# Interface mutations in a minibinder for a Moorena cyanovirin-N domain-containing protein

The starting design was a 90-residue minibinder, modelled with its strands lying against those of a cyanovirin-N domain-containing protein from Moorena. All structures and effects on binding described here were computed, and should be read as plausible estimates rather than measurements.

Target sequence: MLNKLSILSVATIASITINQGLAYAGFGDGGSTGWNAVSSNSQSSCANKALEKMTTFVNNGDVQFVPGWKSRFKIGNTVILNVLCSPDGNYVTVSVFCINDCSSRTIGLRKRIDGAMNW

Starting binder: MKLTWFPADVFDKDNKLKPGYIFAVIPDDGEEAYTFFVLKEEASKEEAILKALDEMKDNPEIAEKVLKAVLKLAKNKLLDKKGANIVEID

This is the structural model for those sequences.
Amino acid sequence: MLNKLSILSVATIASITINQGLAYAGFGDGGSTGWNAVSSNSQSSCANKALEKMTTFVNNGDVQFVPGWKSRFKIGNTVILNVLCSPDGNYVTVSVFCINDCSSRTIGLRKRIDGAMNW
Amino acid sequence: MKLTWFPADVFDKDNKLKPGYIFAVIPDDGEEAYTFFVLKEEASKEEAILKALDEMKDNPEIAEKVLKAVLKLAKNKLLDKKGANIVEID
């Protein structure tokens, strides 16, 4: 009885500590500009319209498109920018994730992109 | 791969704006990034997180790792931890 409880207790505690030790990867930063009301009939229609608006920013070299997903963009390897539509497609938000602190240029770009998310 | 997040108001299924989190999953090579959001009140609920990861269904191994990481972060009250919003998943 004692051996089973001892093994379970020690192994469980050690496993939880090791498993809970998700490695801290860095100092995160980011945020969103809130949700803009837009005119769309569905989430997919909202996503397609947002992609249309993002074409200018991609063509200007402000962000790079992330292959395989319509609403995700990057700036080098340190910034993820996304444009998220609400489930009913009537709201859109612009979010940015920075591995380290977001630069003033990155925050300014998020604001410019937010200003383009109207239709 | 990395999981990063920040608190933000997000929409529930009834299109009501409530406290939550917006997440990004960043692969080591940066080829496929995923984003999703989860209500704060549902961040400890496996079914709610699975619904939020529906766009990752073509990558079930990644989705399972992300699910476990989000649940672990929520159960240990780490989603609101100041200054530490990036973790490595492997």
């Amino acid at each position: 009885m004692l051996n089973k409880l001892s093994i379970l207790s020690v192994a469980t505690i050690a496993s939880i500590t090791i498993n809970q030790g998700l490695a801290y990867a860095g100092f995160g930063d980011g945020g969103s500009t809130g949700w803009n009301a837009v005119s769309s009939n569905s989430q997919s229609s909202c996503a397609n319209k947002a992609l249309e608006k993002m074409t200018t920013f991609v063509n200007n070299g402000d962000v790079q498109f992330v292959p395989g997903w319509k609403s995700r963009f990057k700036i080098g390897n340190t910034v993820i920018l996304n444009v998220l539509c609400s489930p009913d497609g009537n709201y859109v938000t612009v979010s940015v994730f920075c591995i380290n602190d977001c630069s003033s240029r990155t925050i300014g770009l998020r604001k410019r992109i937010d200003g383009a998310m109207n239709w | 791969m990395k999981l990063t997040w920040f608190p933000a108001d997000v929409f529930d299924k009834d299109n009501k704006l409530k406290p939550g989190y917006i997440f990004a999953v960043i692969p080591d090579d940066g080829e496929e990034a995923y984003t999703f959001f989860v209500l704060k009140e549902e961040a400890s609920k496996e079914e709610a997180i699975l619904k939020a990861l529906d766009e990752m269904k073509d990558n079930p191994e990644i989705a399972e790792k992300v699910l476990k990481a989000v649940l672990k972060l929520a159960k240990n009250k780490l989603l609101d931890k100041k200054g530490a919003n990036i973790v490595e998943i492997d």

At the center of the interface, binder residues T4, F6, I22 and A24 gathered around target F97. Binder F11 lay against target W35, while the binder's third strand reached target W69, R72 and N82. Its fourth strand paired with the target backbone at A23 and A25, and its second helix touched target L22. Each mutant was made from the current lead, initially the starting design, and compared with it. Mutated positions always refer to the binder.

## The central sheet and its surroundings

The first mutant combined F to G at position 6, E to K at position 31 and Y to E at position 34. F6 had covered target G30, G31, S32, S95 and F97, Y34 had touched target W69, and E31 had lacked a steady partner. The mutant ranked lower and could not be placed reliably on the target. Loss of aromatic surface was a plausible cause, although no mutation was isolated.

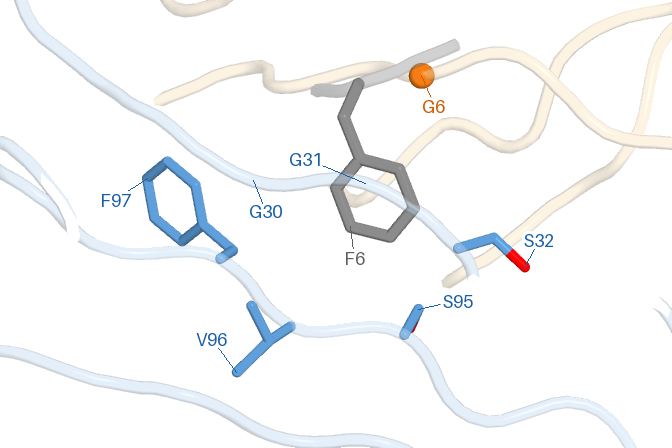
F to G at position 6 near target G30, G31, S32, S95 and F97, with the old side chain gray, the new residue orange and the target blue. The close-ups each come from a single predicted structure, whose polar contacts are dashed; a bond that most other predictions lack is treated as absent in the text.

T to Y at position 35 replaced a third-strand threonine that touched target R72 and hydrogen-bonded to target N82. The calculation disfavored it and left the binding arrangement uncertain. Tyrosine carries its hydroxyl much farther from the backbone, so it probably could not keep that bond or fit the same space.

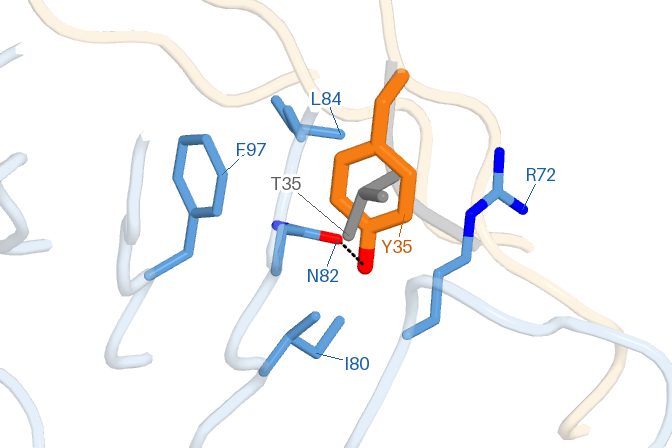
T to Y at position 35 beside target R72, I80, N82, L84 and F97.

In the second strand, A to I at position 24 enlarged a side chain resting against target F97. This mutant scored below the current lead, with no dependable model of the complex. The gap between the sheets may have been too narrow for a branched side chain.

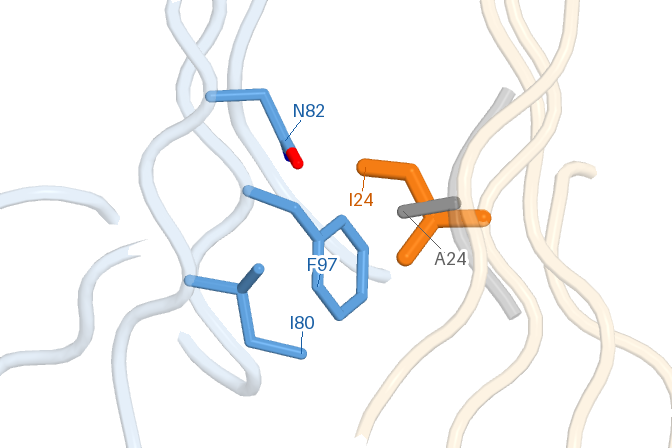
A to I at position 24 facing target I80, N82 and F97.

Another mutant carried F to V at position 11, A to K at position 69 and I to V at position 86. F11 had nestled among target W35, S86, P87 and Y91, and A69 had grazed target L22. I86 had paired with target A25 and touched target F27, G28 and I99. The combination was predicted to weaken binding, and its placement was unresolved. Removing the ring beside target W35 or putting a charge near a leucine could each have contributed.

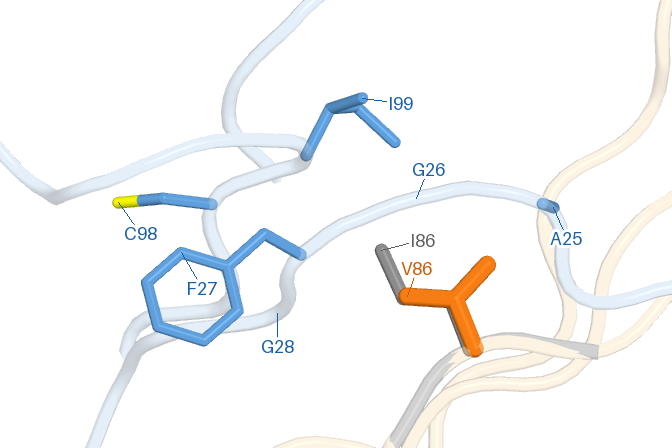
I to V at position 86 near target A25 through G28 and I99, with the mutant laid onto the earlier design's pose.

F to N at position 6 changed only the ring spanning target G30 through S32, S95 and F97. It ranked lower and yielded no trustworthy contacts. Glycines leave the backbone exposed to a flat ring, and a small polar amide was probably a poor substitute on that surface.

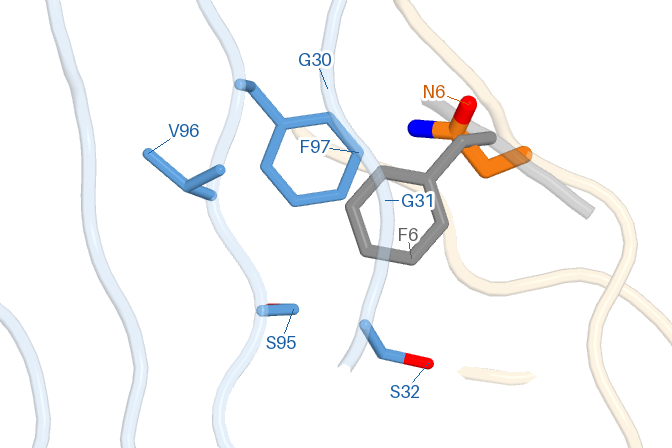
F to N at position 6 beside target G30 through S32 and S95 through F97.

## The rim of the interface

A to L at position 33, E to W at position 55 and K to D at position 72 were made together. The A33 backbone had hydrogen-bonded to target R72, while E55 and K72 had touched target W69 and L22, respectively. The mutant scored below the current lead, and its orientation was uncertain. Crowding by the larger loop residues or a short acidic side chain against leucine might have been responsible.

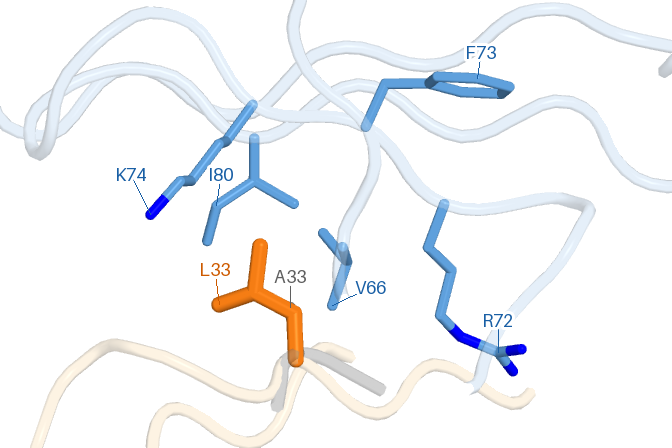
A to L at position 33 near target V66, R72, K74 and I80.

The next mutant joined D to M at position 9, N to Y at position 15 and I to Y at position 86. D9 had bonded through its backbone to target W35, N15 had met target D88, and I86 had lain among target A25, F27, G28 and I99. The calculation disfavored the set. Without a reliable complex, the contacts offered no explanation.

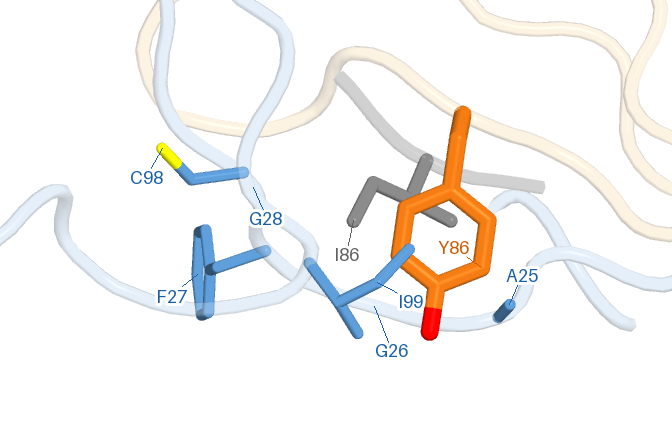
I to Y at position 86 beside target A25 through G28, C98 and I99.

N to Q at position 85 lengthened a fourth-strand amide that hydrogen-bonded to the backbone of target G28. The mutant ranked about level with the current lead and was not retained. Q85 only brushed target Y24 and G28, while binder A69 gained contact with target L22. The original hydrogen bond therefore appeared dispensable.

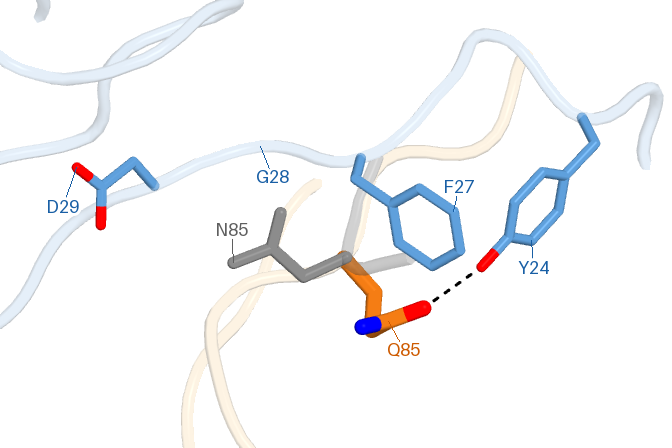
N to Q at position 85 near target Y24, F27, G28 and D29.

## The binder's first strand

T to I at position 4 altered a residue lying against target F97. This mutant ranked far higher and became the current lead. I4 kept that contact and also reached target G28. Binder F6 gained target G28 and D29 while losing target S32, and binder F37 replaced binder I22 against target L84. Isoleucine shares threonine's strand-friendly branching but is larger and nonpolar, which probably suited the aromatic neighbor better.

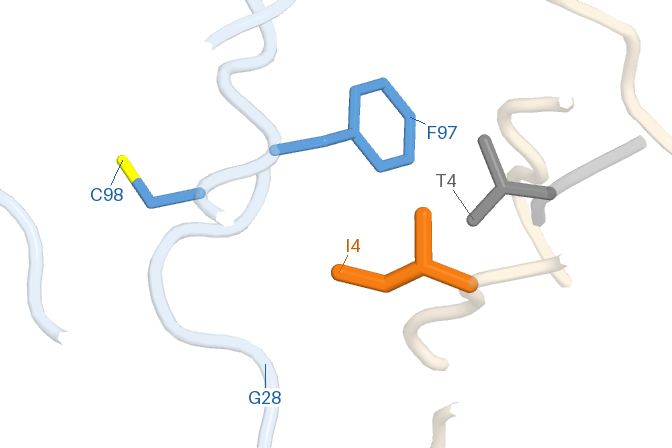
T to I at position 4 beside target G28, F97 and C98.

Farther along the strand, A to K at position 8 replaced a residue that scarcely reached target S32. The mutation was predicted to strengthen binding and was carried forward with I4. K8 lay along target S32, W35 and T93, hydrogen-bonding to target T93 and the backbone of target T33. Its long hydrocarbon stem and polar tip seemed to match this mixed surface. That apparently outweighed losses in the fourth strand, which gave up backbone bonds to target G26 and a contact with target A23.

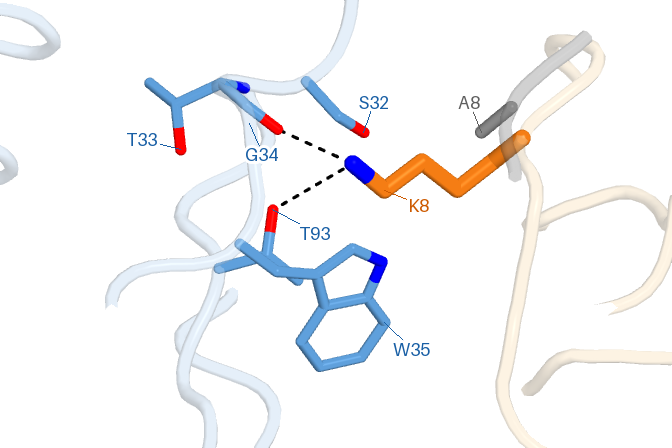
A to K at position 8 among target S32, T33, W35 and T93.

## The fourth strand and neighboring contacts

One mutant combined A to I at position 84, N to Q at position 85 and I to V at position 86. A84 had touched target Y24, N85 had bonded to target G28, and I86 had contacted target A25 through G28 and I99. It scored above the current lead and replaced it. I84 now paired with the backbone of target G28 and extended over target D29 and G30, Q85 met target F27, and V86 made backbone bonds to target A25 and G26. Longer strand pairing was a likely reason, though no single mutation could be credited. In the starting design, Q85 alone had been neutral and V86 had belonged to a disfavored combination.

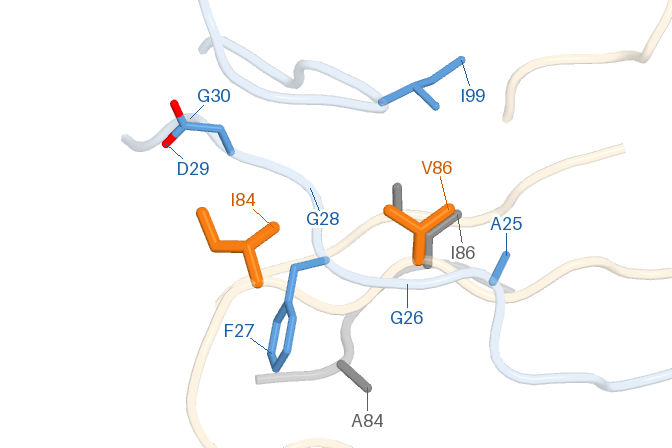
I to V at position 86 and A to I at position 84 along target A25 through G30 and I99.

V to S at position 86 changed the valine that touched target A25 and paired with target A25 and G26. The mutant ranked lower. S86 only skimmed that target strand, and binder I84 lost its bond to target G28, although binder K2 gained bonds to the target backbone. Serine favors strand geometry less than valine or isoleucine and buries less surface, which may have loosened the pairing.

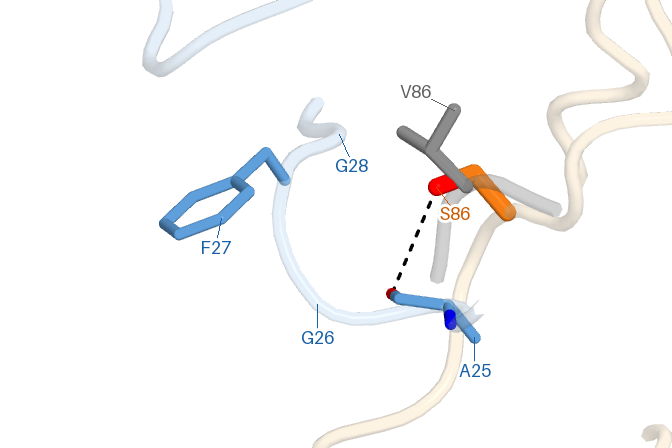
V to S at position 86 near target A25 through G28, with the old binder laid onto the new pose.

In the second helix, K to Y at position 72 replaced a lysine that touched target I18, N19 and L22 and bonded to the backbone of target N19. Predicted binding was essentially unchanged, and lysine stayed. Y72 met the same residues and bonded to the backbone of target I18 instead, suggesting that either long, polar-tipped side chain could serve.

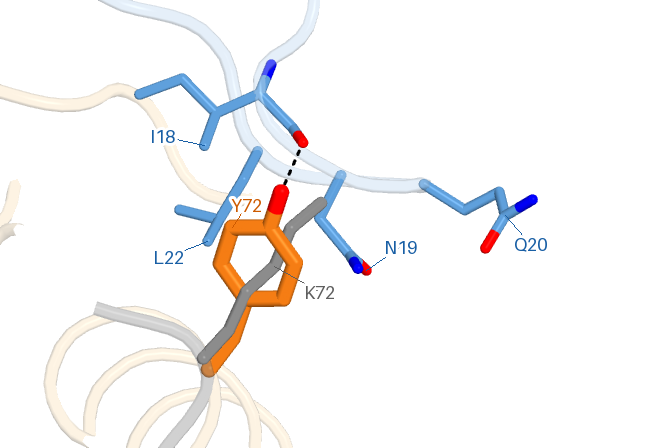
K to Y at position 72 beside target I18, N19, Q20 and L22.

E to N at position 88 removed the charge from a residue paired with target A23. The mutant scored about the same and was set aside. N88 preserved the pairing, presumably because it involved only backbone atoms.

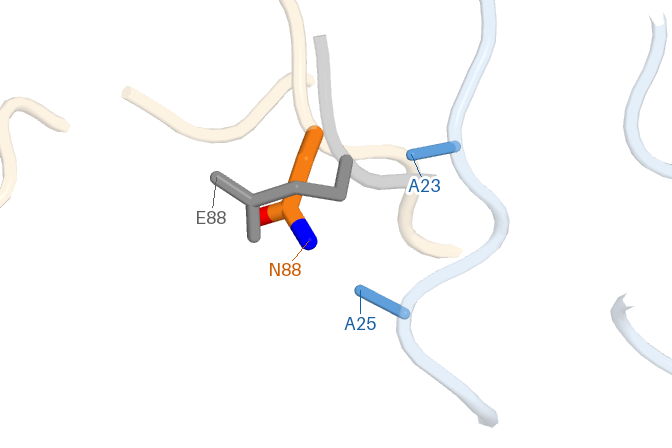
E to N at position 88 opposite target A23 and A25.

E to I at position 88 put a nonpolar side chain on the same backbone partner of target A23. The calculation showed no clear preference, so glutamate remained. I88 kept the bond and added contacts with target A23 and A25, but covering these small side chains apparently offered little.

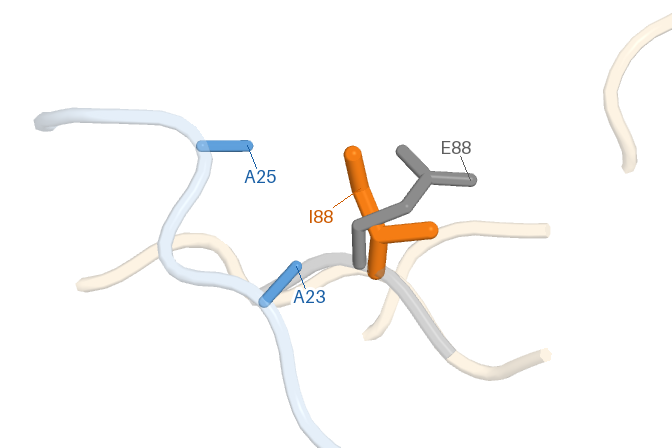
E to I at position 88 opposite target A23 and A25.

## The sheet face and its edge

F to Y at position 6 was combined with I to S at position 26 and I to L at position 89. F6 had covered target G31, S32 and F97, I26 had rested against target I80 and I99, and I89 had grazed target G21 and L22. The mutant was predicted to weaken binding. Y6 added hydrogen bonds to target G31, S95 and V96, but S26 kept only faint contact with target I80, and L89 had no steady partner. Binder V10 and L17 also left target W35. Lost nonpolar contact may have outweighed the new bonds, although the effect of tyrosine alone remained unknown.

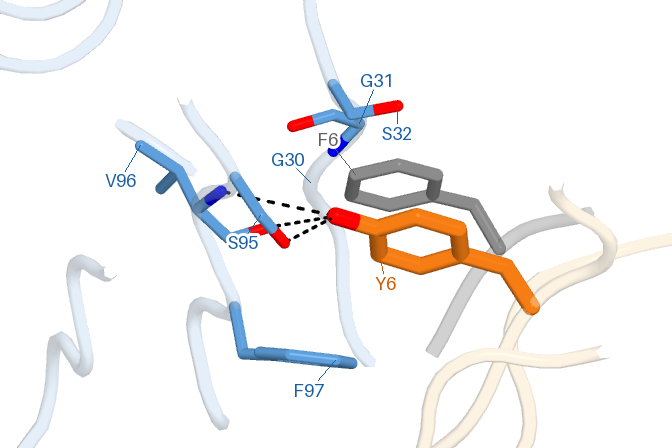
F to Y at position 6 beside target G30 through S32 and S95 through F97.

Another mutant carried K to E at position 82, I to K at position 84 and E to D at position 88. K82 had lightly touched target F27, while I84 and E88 had paired with target G28 and A23, respectively. It ranked far lower, and the binder sat differently. E82 made no steady contact, K84 bonded to the backbone of target I99, and D88 merely brushed target T17 and N19. Loss of pairing at both positions 84 and 88 was a likely cause, but could not be assigned to one mutation.

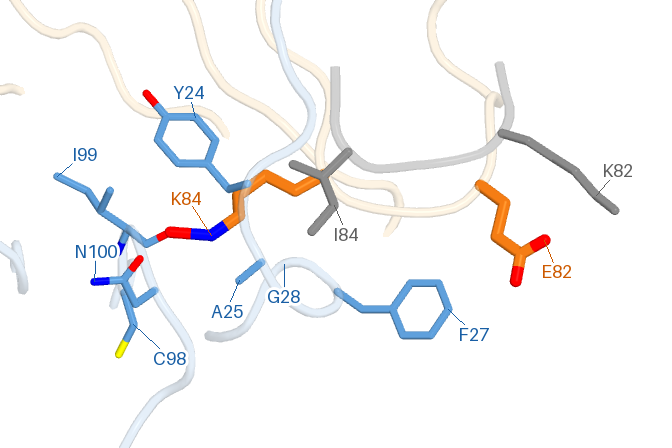
I to K at position 84 and K to E at position 82 near target Y24, F27, G28 and I99, with the old binder laid onto the new pose.

## The interface as a whole

The best design had this sequence: MKLIWFPKDVFDKDNKLKPGYIFAVIPDDGEEAYTFFVLKEEASKEEAILKALDEMKDNPEIAEKVLKAVLKLAKNKLLDKKGIQVVEID

It carried I4, K8, I84, Q85 and V86, ranked far higher than the starting design, and had a confidently predicted interface.

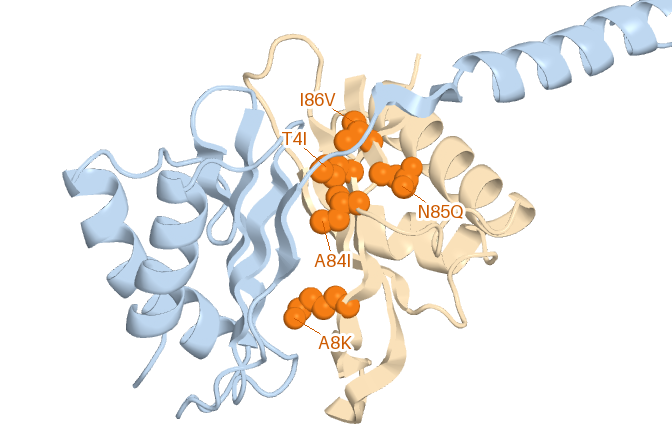
The whole final complex, with the target pale blue, the binder pale orange and side chains that differ from the start as orange spheres.

The predictions favored a closely fitted nonpolar face over target F97, I80 and I99, with isoleucine at binder position 4, phenylalanine at 6 and a small alanine at 24, accompanied by binder I22 and I26. Near target W35 they favored a long, hydrogen-bonding lysine at position 8, alongside binder F11. Support for F11 and I26 was less direct, since each was changed only in combination. Threonine at position 35 was preferred to tyrosine beside target N82.

Along target A23 through G28, the calculation favored extended backbone pairing, obtained with branched nonpolar residues at binder positions 84 and 86. Positions 72, 85 and 88 tolerated the single mutations tried. The predictions argued against added bulk at positions 24 and 35, small polar residues at 6 and 86, and combinations that disturbed the pairing of the fourth strand.